# Designing a minibinder against a STAS domain-containing protein from Actinomycetota

Target sequence: MRSPEAPLPEPVVWALGPGLARADIPGLCDRLEILLDAVDGVVEFDVSAVHRPDAVTVDALARLHLAARRRGRRIQISGASPGLVALLSLIGLADVLPLR

Starting binder sequence: PPEDLYERLKIILKFMSENHEDFSENDEELARVLKEGLEELENSNDKEKTVRRVARRFKRAFEKYYKKNKDEGSELYEALLSKAEELAKI

Co-folded model of the target and the binder:
């Protein structure tokens, strides 16, 4: 059994691929809610494969953010392009961005 | 600060233009405003006047688009309209 004082493992990282369909979003939200019940930390979405922001990806992030907030939790993204970071900040989703 | 407003407006117009089917499908006015606005922003020598003019045209066109689609409401559409209104007041 590992020591409880060992560094925590890396956060759960979930890759969002290009070609996300709008029909996939409810399933992503359901899976996030299950994961949030299983872990106490921040869930991270790796968006580095999203080369440019599209409406489906941004809508998915908004809905995932809302799902986490309803549980008093947050999500975080990684690998976002500067354009995506700026767009997310602009529309009020700055809370999903990594800390500076 | 005109530079910050210029970049923010470019981000919105570029995002909407690249996602044409979601924002300007079947709305020729919005599609034209997006295309012309990006061209004006990229080619302008006077960013302050250009930002103000393009932001007002965008707000007007997007407001009409939003009214046509208000029952489909999403947090994205409401956020974009709010930003359009904010930028147009500069």
């Amino acid at each position: 059994m590992r020591s409880p004082e060992a560094p925590l493992p890396e956060p759960v990282v979930w890759a969002l691929g290009p070609g996300l369909a709008r029909a996939d979003i409810p399933g992503l939200c359901d899976r996030l809610e299950i994961l949030l019940d299983a872990v106490d930390g921040v869930v991270e979405f790796d968006v580095s494969a999203v080369h440019r922001p599209d409406a489906v990806t941004v809508d998915a992030l908004a809905r995932l953010h809302l799902a986490a907030r309803r549980r008093g939790r947050r999500i975080q993204i990684s690998g976002a392009s500067p354009g995506l970071v700026a767009l997310l900040s602009l529309i009020g989703l700055a809370d999903v961005l990594p800390l500076r | 600060p005109p530079e910050d407003l210029y970049e923010r407006l470019k981000i919105i117009l570029k995002f909407m233009s690249e996602n044409h089917e979601d924002f300007s499908e079947n709305d020729e006015e919005l599609a034209r405003v997006l295309k012309e606005g990006l061209e004006e922003l990229e080619n302008s020598n006077d960013k302050e006047k250009t930002v103000r003019r393009v932001a007002r045209r965008f707000k007007r066109a997007f407001e009409k688009y939003y009214k046509k689609n208000k029952d489909e409401g999403s947090e994205l559409y409401e956020a974009l309209l709010s930003k359009a209104e904010e930028l147009a007041k500069i």

Every structure and binding outcome described here is a computational prediction, not a measurement.

## The binder's first and fifth helices

Is it an upgrade to change the binder's isoleucine 12 to methionine, phenylalanine 15 to leucine and glutamate 75 to aspartate? The starting design has no reliable pose, so these residues have no known partners. No, it is a predicted downgrade. The variant also lacks a reliable pose, leaving no contacts to explain the result, and the start remains the working design.

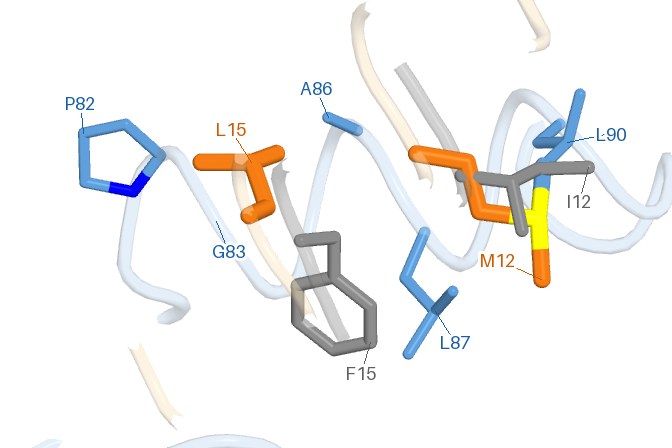
The changes at binder positions 12 and 15 are shown with target Ala86, Leu87 and Leu90, with old side chains in gray, new ones in orange and target residues in blue. These views use one predicted model apiece and draw its polar contacts as dashes; some don't hold up in repeat predictions, and the text doesn't count them.

Do phenylalanine 15 to arginine, asparagine 19 to leucine and alanine 79 to phenylalanine make a better, worse or equivalent binder? Position 19 lies in a loop and the others in helices 1 and 5, all without established contacts. The model predicts a worse binder. Its placement is still uncertain, and the changes are dropped.

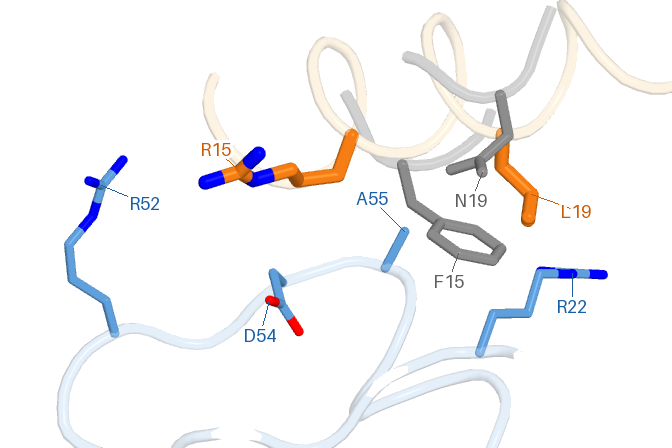
Phenylalanine 15 to arginine and asparagine 19 to leucine are shown with target Arg22, Arg52, Asp54 and Ala55.

Does binding rise, fall or hold with isoleucine 11 to valine, isoleucine 12 to valine and leucine 76 to glutamine? These greasy helix residues have no known partners either. Predicted binding falls. Each replacement offers less hydrophobic surface, which may matter, but no dependable pose emerges to support that idea.

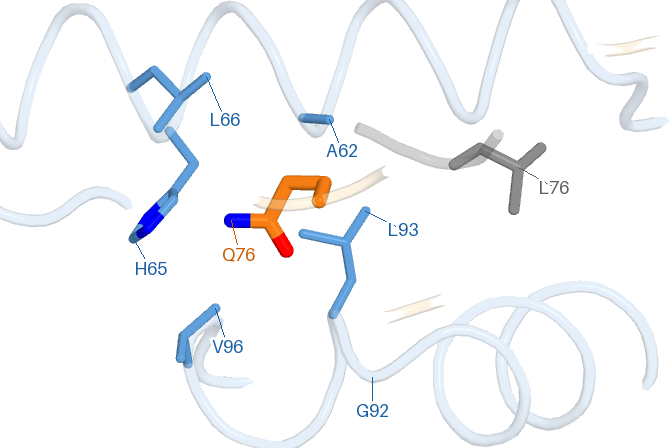
Leucine 76 to glutamine is shown with target Ala62, His65, Leu66 and Leu93.

How do arginine 8 to leucine, asparagine 19 to arginine and lysine 83 to methionine affect binding? The old residues are polar, and their contacts are unknown. The changes erode predicted binding. With no trustworthy placement to suggest why, the starting sequence stays.

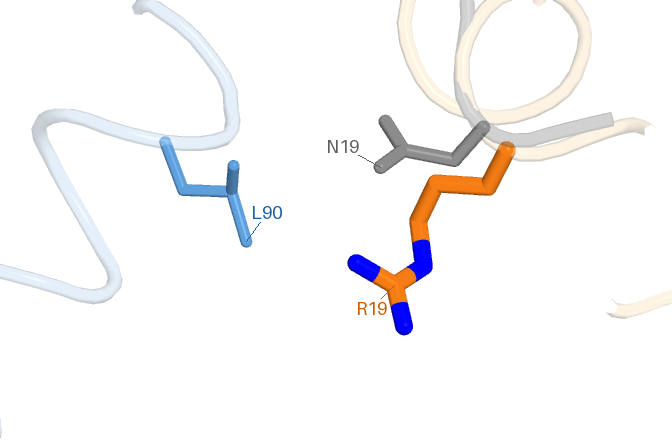
Asparagine 19 to arginine is shown with target Leu90.

Are isoleucine 12 to leucine, glutamate 18 to aspartate and aspartate 22 to glutamate a good idea? The first two sit in helix 1 and the third in helix 2, again without known partners. They are: predicted affinity rises, and this becomes the working design. A credible pose appears, with Leu12 against target Leu90 and Asp18 grazing target Arg52. The binder's Glu22 forms a salt bridge with the target's Arg22 and rests on its Ala55. Glutamate's extra reach may allow that pairing, though the three changes share the credit.

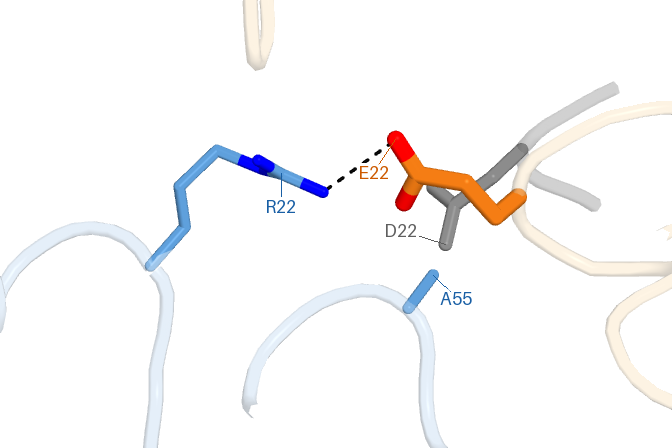
Aspartate 22 to glutamate is shown with target Arg22 and Ala55.

## The loop leading into helix 5

Is aspartate 71 to leucine, on its own, an upgrade? This loop residue has no lasting contact with the target. No, the prediction is a downgrade. Leu71 finds no partner either, and the backbone hydrogen bond from binder Leu76 to target Asp59 disappears. Aspartate often stabilizes turns, so replacing it may disturb how the loop positions the helix.

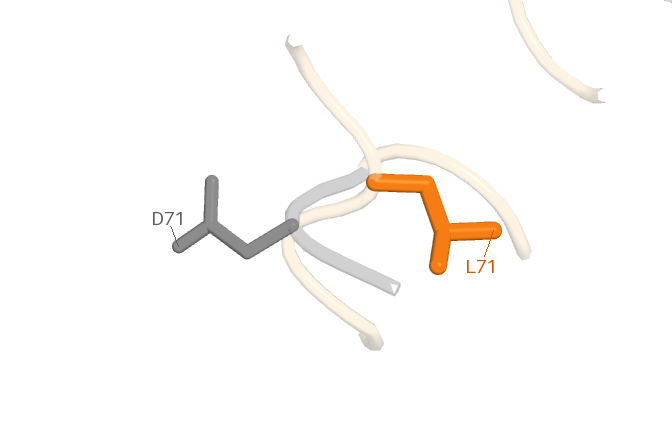
Aspartate 71 to leucine is shown, with no target residue close enough to draw.

Is the binder better, worse or equivalent with glutamate 72 to glutamine, glutamate 75 to aspartate and leucine 80 to methionine? Glu72 has no regular partner, Glu75 lies against target Arg63 and Leu66, and Leu80 just brushes target Ile91. It is predicted to be much worse, and the pose becomes unreliable. Shortening residue 75 could remove useful packing, but the other changes may contribute.

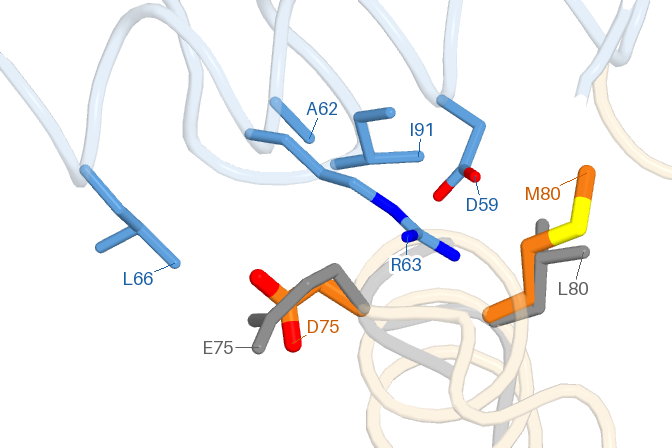
Glutamate 75 to aspartate and leucine 80 to methionine are shown with target Arg63, Leu66 and Ile91.

Is binding increased, decreased or unchanged by glutamate 3 to lysine, glycine 73 to serine and glutamate 85 to lysine? Only Gly73 reaches the target, lightly touching its Arg63. Predicted binding increases, and all three are carried forward. None of the new residues makes a persistent contact, but binder Ser74 and the backbone of Glu75 gain hydrogen bonds to target Asp59. The effect seems indirect, perhaps through a stiffer loop or the shift in overall charge.

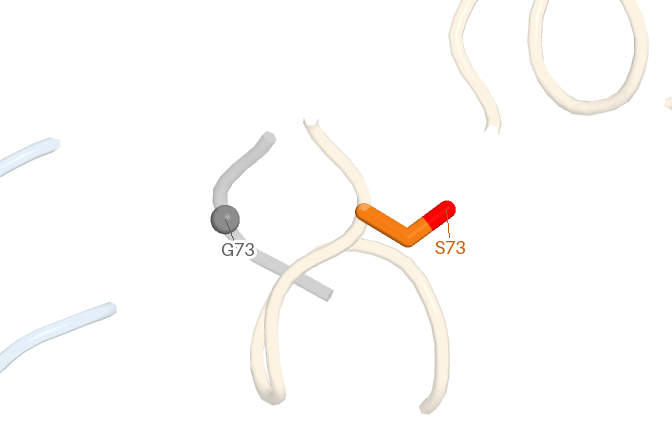
Glycine 73 to serine is shown, with no target residue near enough to draw.

## The start of helix 5 and the neighboring helices

What do arginine 8 to histidine, aspartate 18 to arginine and leucine 76 to lysine do to binding? Arg8 lies on target Leu90, and Asp18 skims target Arg52. Leu76 nestles against target Ala55, Val58 and Asp59, its backbone hydrogen-bonding to Asp59. The changes sharply erode predicted binding, and no reliable pose remains. Lys76 would bring a charge to a partly greasy patch, and Arg18 could repel target Arg52.

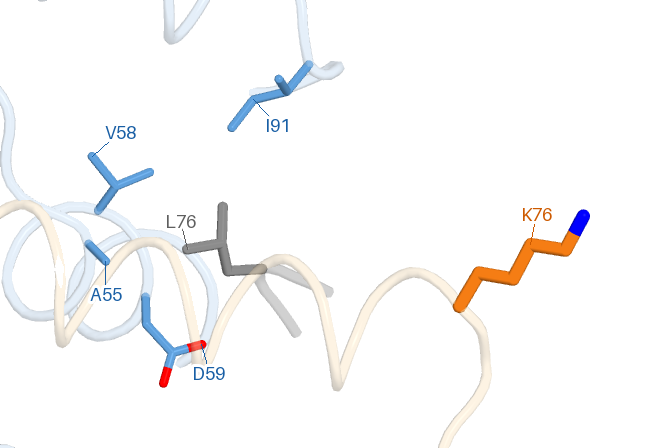
Leucine 76 to lysine is shown with target Ala55, Val58, Asp59 and Ile91.

Good idea or bad: isoleucine 11 to valine, asparagine 19 to glutamine and glutamate 75 to arginine? Ile11 touches target Leu87 and Leu90, while Asn19 hydrogen-bonds to the backbone of target Ala55. Glu75 lies along target Ala62, Arg63 and Leu66. Bad, by the model: binding drops steeply and the placement becomes uncertain. Valine may fall short, glutamine may overshoot the hydrogen bond, and arginine would put a positive charge beside target Arg63.

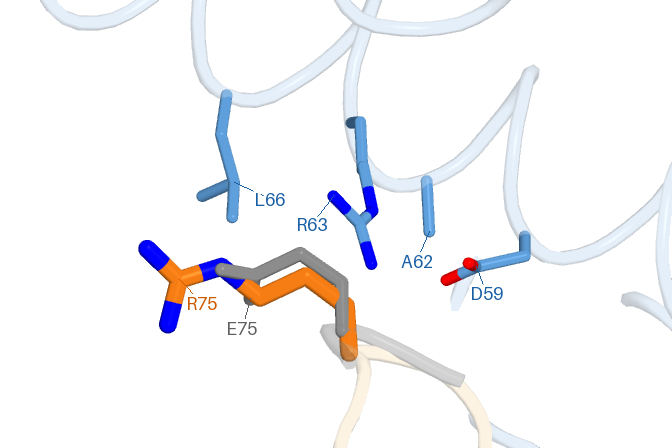
Glutamate 75 to arginine is shown with target Asp59, Ala62, Arg63 and Leu66.

Do serine 74 to isoleucine, leucine 76 to serine and leucine 80 to glutamate upgrade the working design? Ser74 hydrogen-bonds to target Asp59, Leu76 covers target Ala55 and Val58, and Leu80 grazes target Ile91. No, they are a large predicted downgrade, with no dependable pose. A plausible reason is that they remove a hydrogen-bonding hydroxyl while placing polar groups against hydrophobic surface.

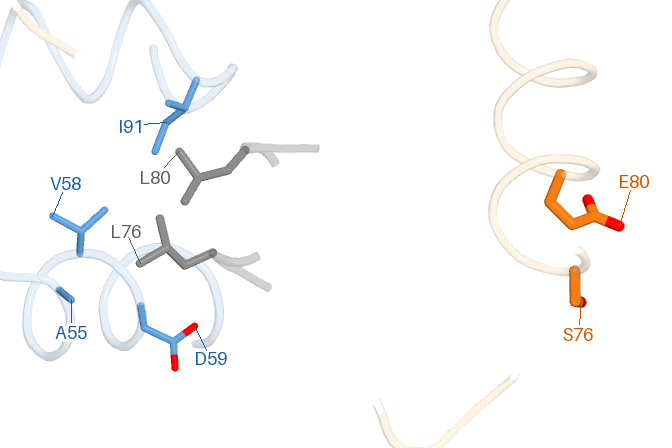
Leucine 76 to serine and leucine 80 to glutamate are shown with target Ala55, Val58, Asp59 and Ile91.

Do glutamate 22 to aspartate, phenylalanine 23 to asparagine and leucine 76 to valine give a better, worse or equivalent binder? All three old residues touch target Ala55, and Glu22 also pairs with target Arg22. The prediction is a far worse binder that has no settled pose. Every replacement is smaller, so the binder may no longer fill the space around target Ala55.

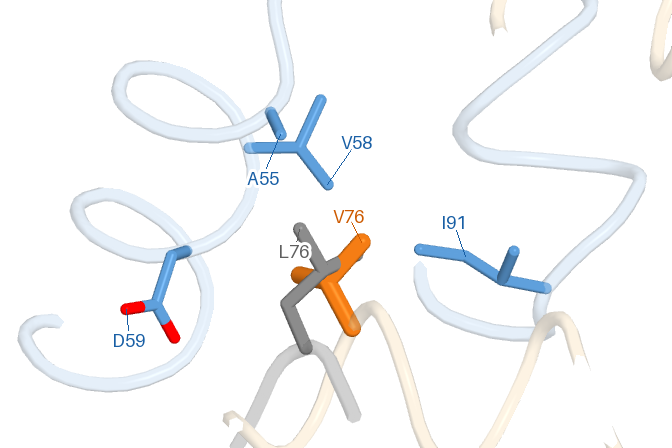
Leucine 76 to valine is shown with target Ala55, Val58, Asp59 and Ile91.

Does binding go up, down or nowhere with isoleucine 11 to leucine, serine 24 to threonine and glutamate 75 to leucine? Ile11 meets target Leu87 and Leu90, and Ser24 in helix 2 has no steady partner. Glu75 lies on target Ala62, Arg63 and Leu66, with a backbone hydrogen bond to Asp59. Predicted binding goes up, giving a new working design.

The pose shifts: Leu11 rests on target Leu90, Leu75 on target Ala62, and Thr24 stays clear. Binder Phe15 trades target Pro53 and Val58 for Ile91, Glu22 reaches target Val56, and Ala79 meets target Leu93, while Arg8 leaves target Leu90. The gain may come from a better overall hydrophobic fit, and no single change can claim it.

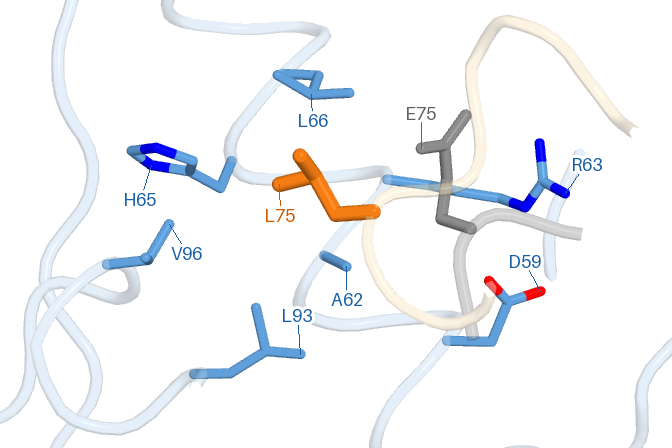
Glutamate 75 to leucine is shown with target Asp59, Ala62, Arg63 and Leu66.

## Helix 5 and the polar rim

How does lysine 83 to arginine alter binding? Lys83, in helix 5, leans on target Ile91. The change boosts predicted binding and is kept. Arg83 retains that contact and hydrogen-bonds to the backbone of target Ser89 and Leu90, while binder Leu76 and Ala79 also settle against target Ile91. Here the credit belongs to one change. Arginine's broad guanidinium group probably suits the carbonyls exposed at the end of this target helix, where it can reach several at once.

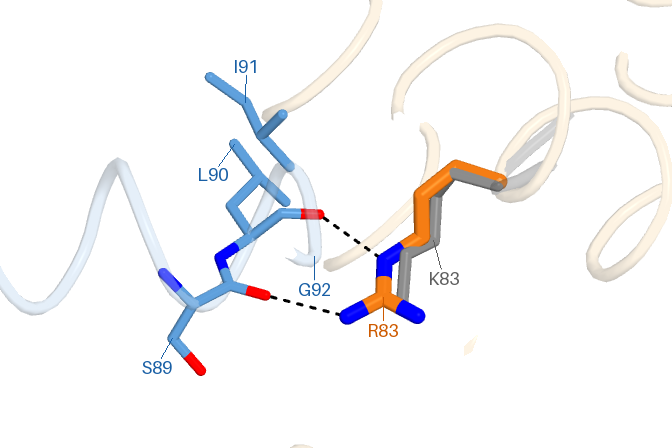
Lysine 83 to arginine is shown with target Ser89, Leu90, Ile91 and Gly92.

Are leucine 11 to valine, glutamate 22 to aspartate and aspartate 71 to leucine a good idea? Leu11 touches target Leu90, Glu22 forms its salt bridge with target Arg22, and Asp71 now forms one with target Arg63. They are a bad idea in the model, where binding drops sharply. Val11 still reaches target Leu90, but Asp22 makes a backbone hydrogen bond to target Arg22 in place of the salt bridge, and Leu71 has no partner. Binder Ser74 also loses its bond to target Asp59. Giving up both charge pairs is a likely cause.

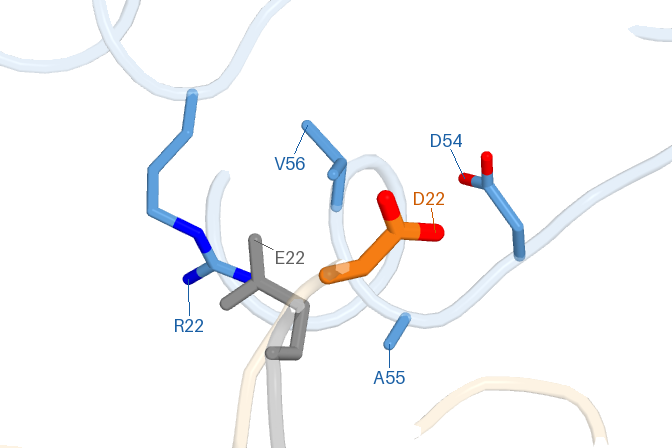
Glutamate 22 to aspartate is shown with target Arg22, Asp54, Ala55 and Val56.

Is the combination of lysine 47 to serine, tyrosine 65 to phenylalanine and leucine 76 to phenylalanine an upgrade? Lys47 in a loop and Tyr65 in helix 4 make no steady target contact, while Leu76 touches target Asp59 and Ile91. Yes, it is a predicted upgrade and becomes the working design. Phe76 keeps those partners and extends to target Ala55 and Val58. This comes despite losses, including the bond from binder Ser74 to target Asp59, and despite binder Glu22 nearing that like-charged aspartate. The ring probably fills the patch better, although Ser47 and Phe65 could help from outside the interface.

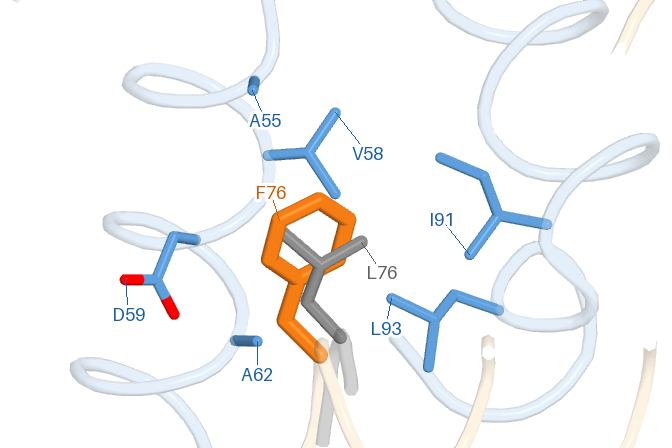
Leucine 76 to phenylalanine is shown with target Ala55, Val58, Asp59 and Ile91.

Is the binder better, worse or equivalent with aspartate 71 to leucine, glutamate 72 to leucine and leucine 81 to alanine? Asp71 pairs with target Arg63, Glu72 makes a backbone hydrogen bond to target Arg70, and Leu81 in helix 5 has no regular target contact. It is predicted to be far worse, with no reliable pose, so the changes are dropped. Stripping two acids from a loop that faces arginines probably hurts, and Ala81 might weaken the binder's own packing.

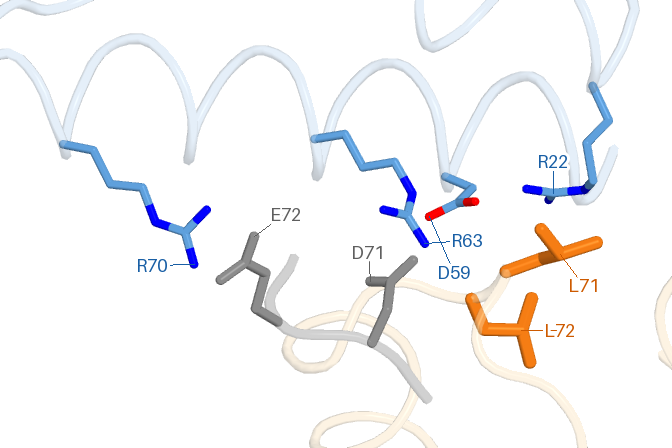
Aspartate 71 to leucine and glutamate 72 to leucine are shown with target Arg22, Asp59, Arg63 and Arg70.

## The whole interface

The best design is the variant that introduces Ser47, Phe65 and Phe76, along with the changes kept before it. It is predicted to bind far better than the start, and its interface is modelled with confidence.

Final binder sequence: PPKDLYERLKLLLKFMSDNHEEFTENDEELARVLKEGLEELENSNDSEKTVRRVARRFKRAFEKFYKKNKDESSLFYEALLSRAKELAKI

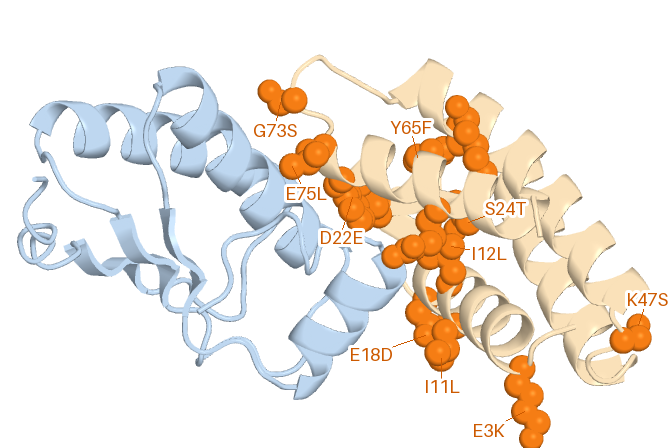
The final complex is shown with the target in pale blue, the binder in pale orange and side chains that differ from the start as orange spheres.

The predictions favor a hydrophobic center. Binder Phe76 spans target Ala55, Val58, Asp59 and Ile91, while Leu11 and Leu12 cover target Leu90 and Phe15 meets target Ala55, Leu87 and Ile91. Around them, binder Phe23, Leu75, Ala79 and Leu80 touch target Ala55, Ala62, Leu93 and Ile91, respectively.

At the rim, the predictions favor polar side chains of suitable reach. Binder Glu22 and Asp71 pair with target Arg22 and Arg63, Asn19 bonds to the backbone of target Ala55, and Arg83 bonds to that of target Ser89 and Leu90. Binder Glu72 and Ser73 add hydrogen bonds to the target's Arg63 and Arg70 region.

The predictions argue against leucine at binder position 71, which does worse even alone. They also disfavor small or polar residues at 76, valine at 11, aspartate at 22, and aspartate or arginine at 75, though these appear only alongside other changes, so each warning is tentative.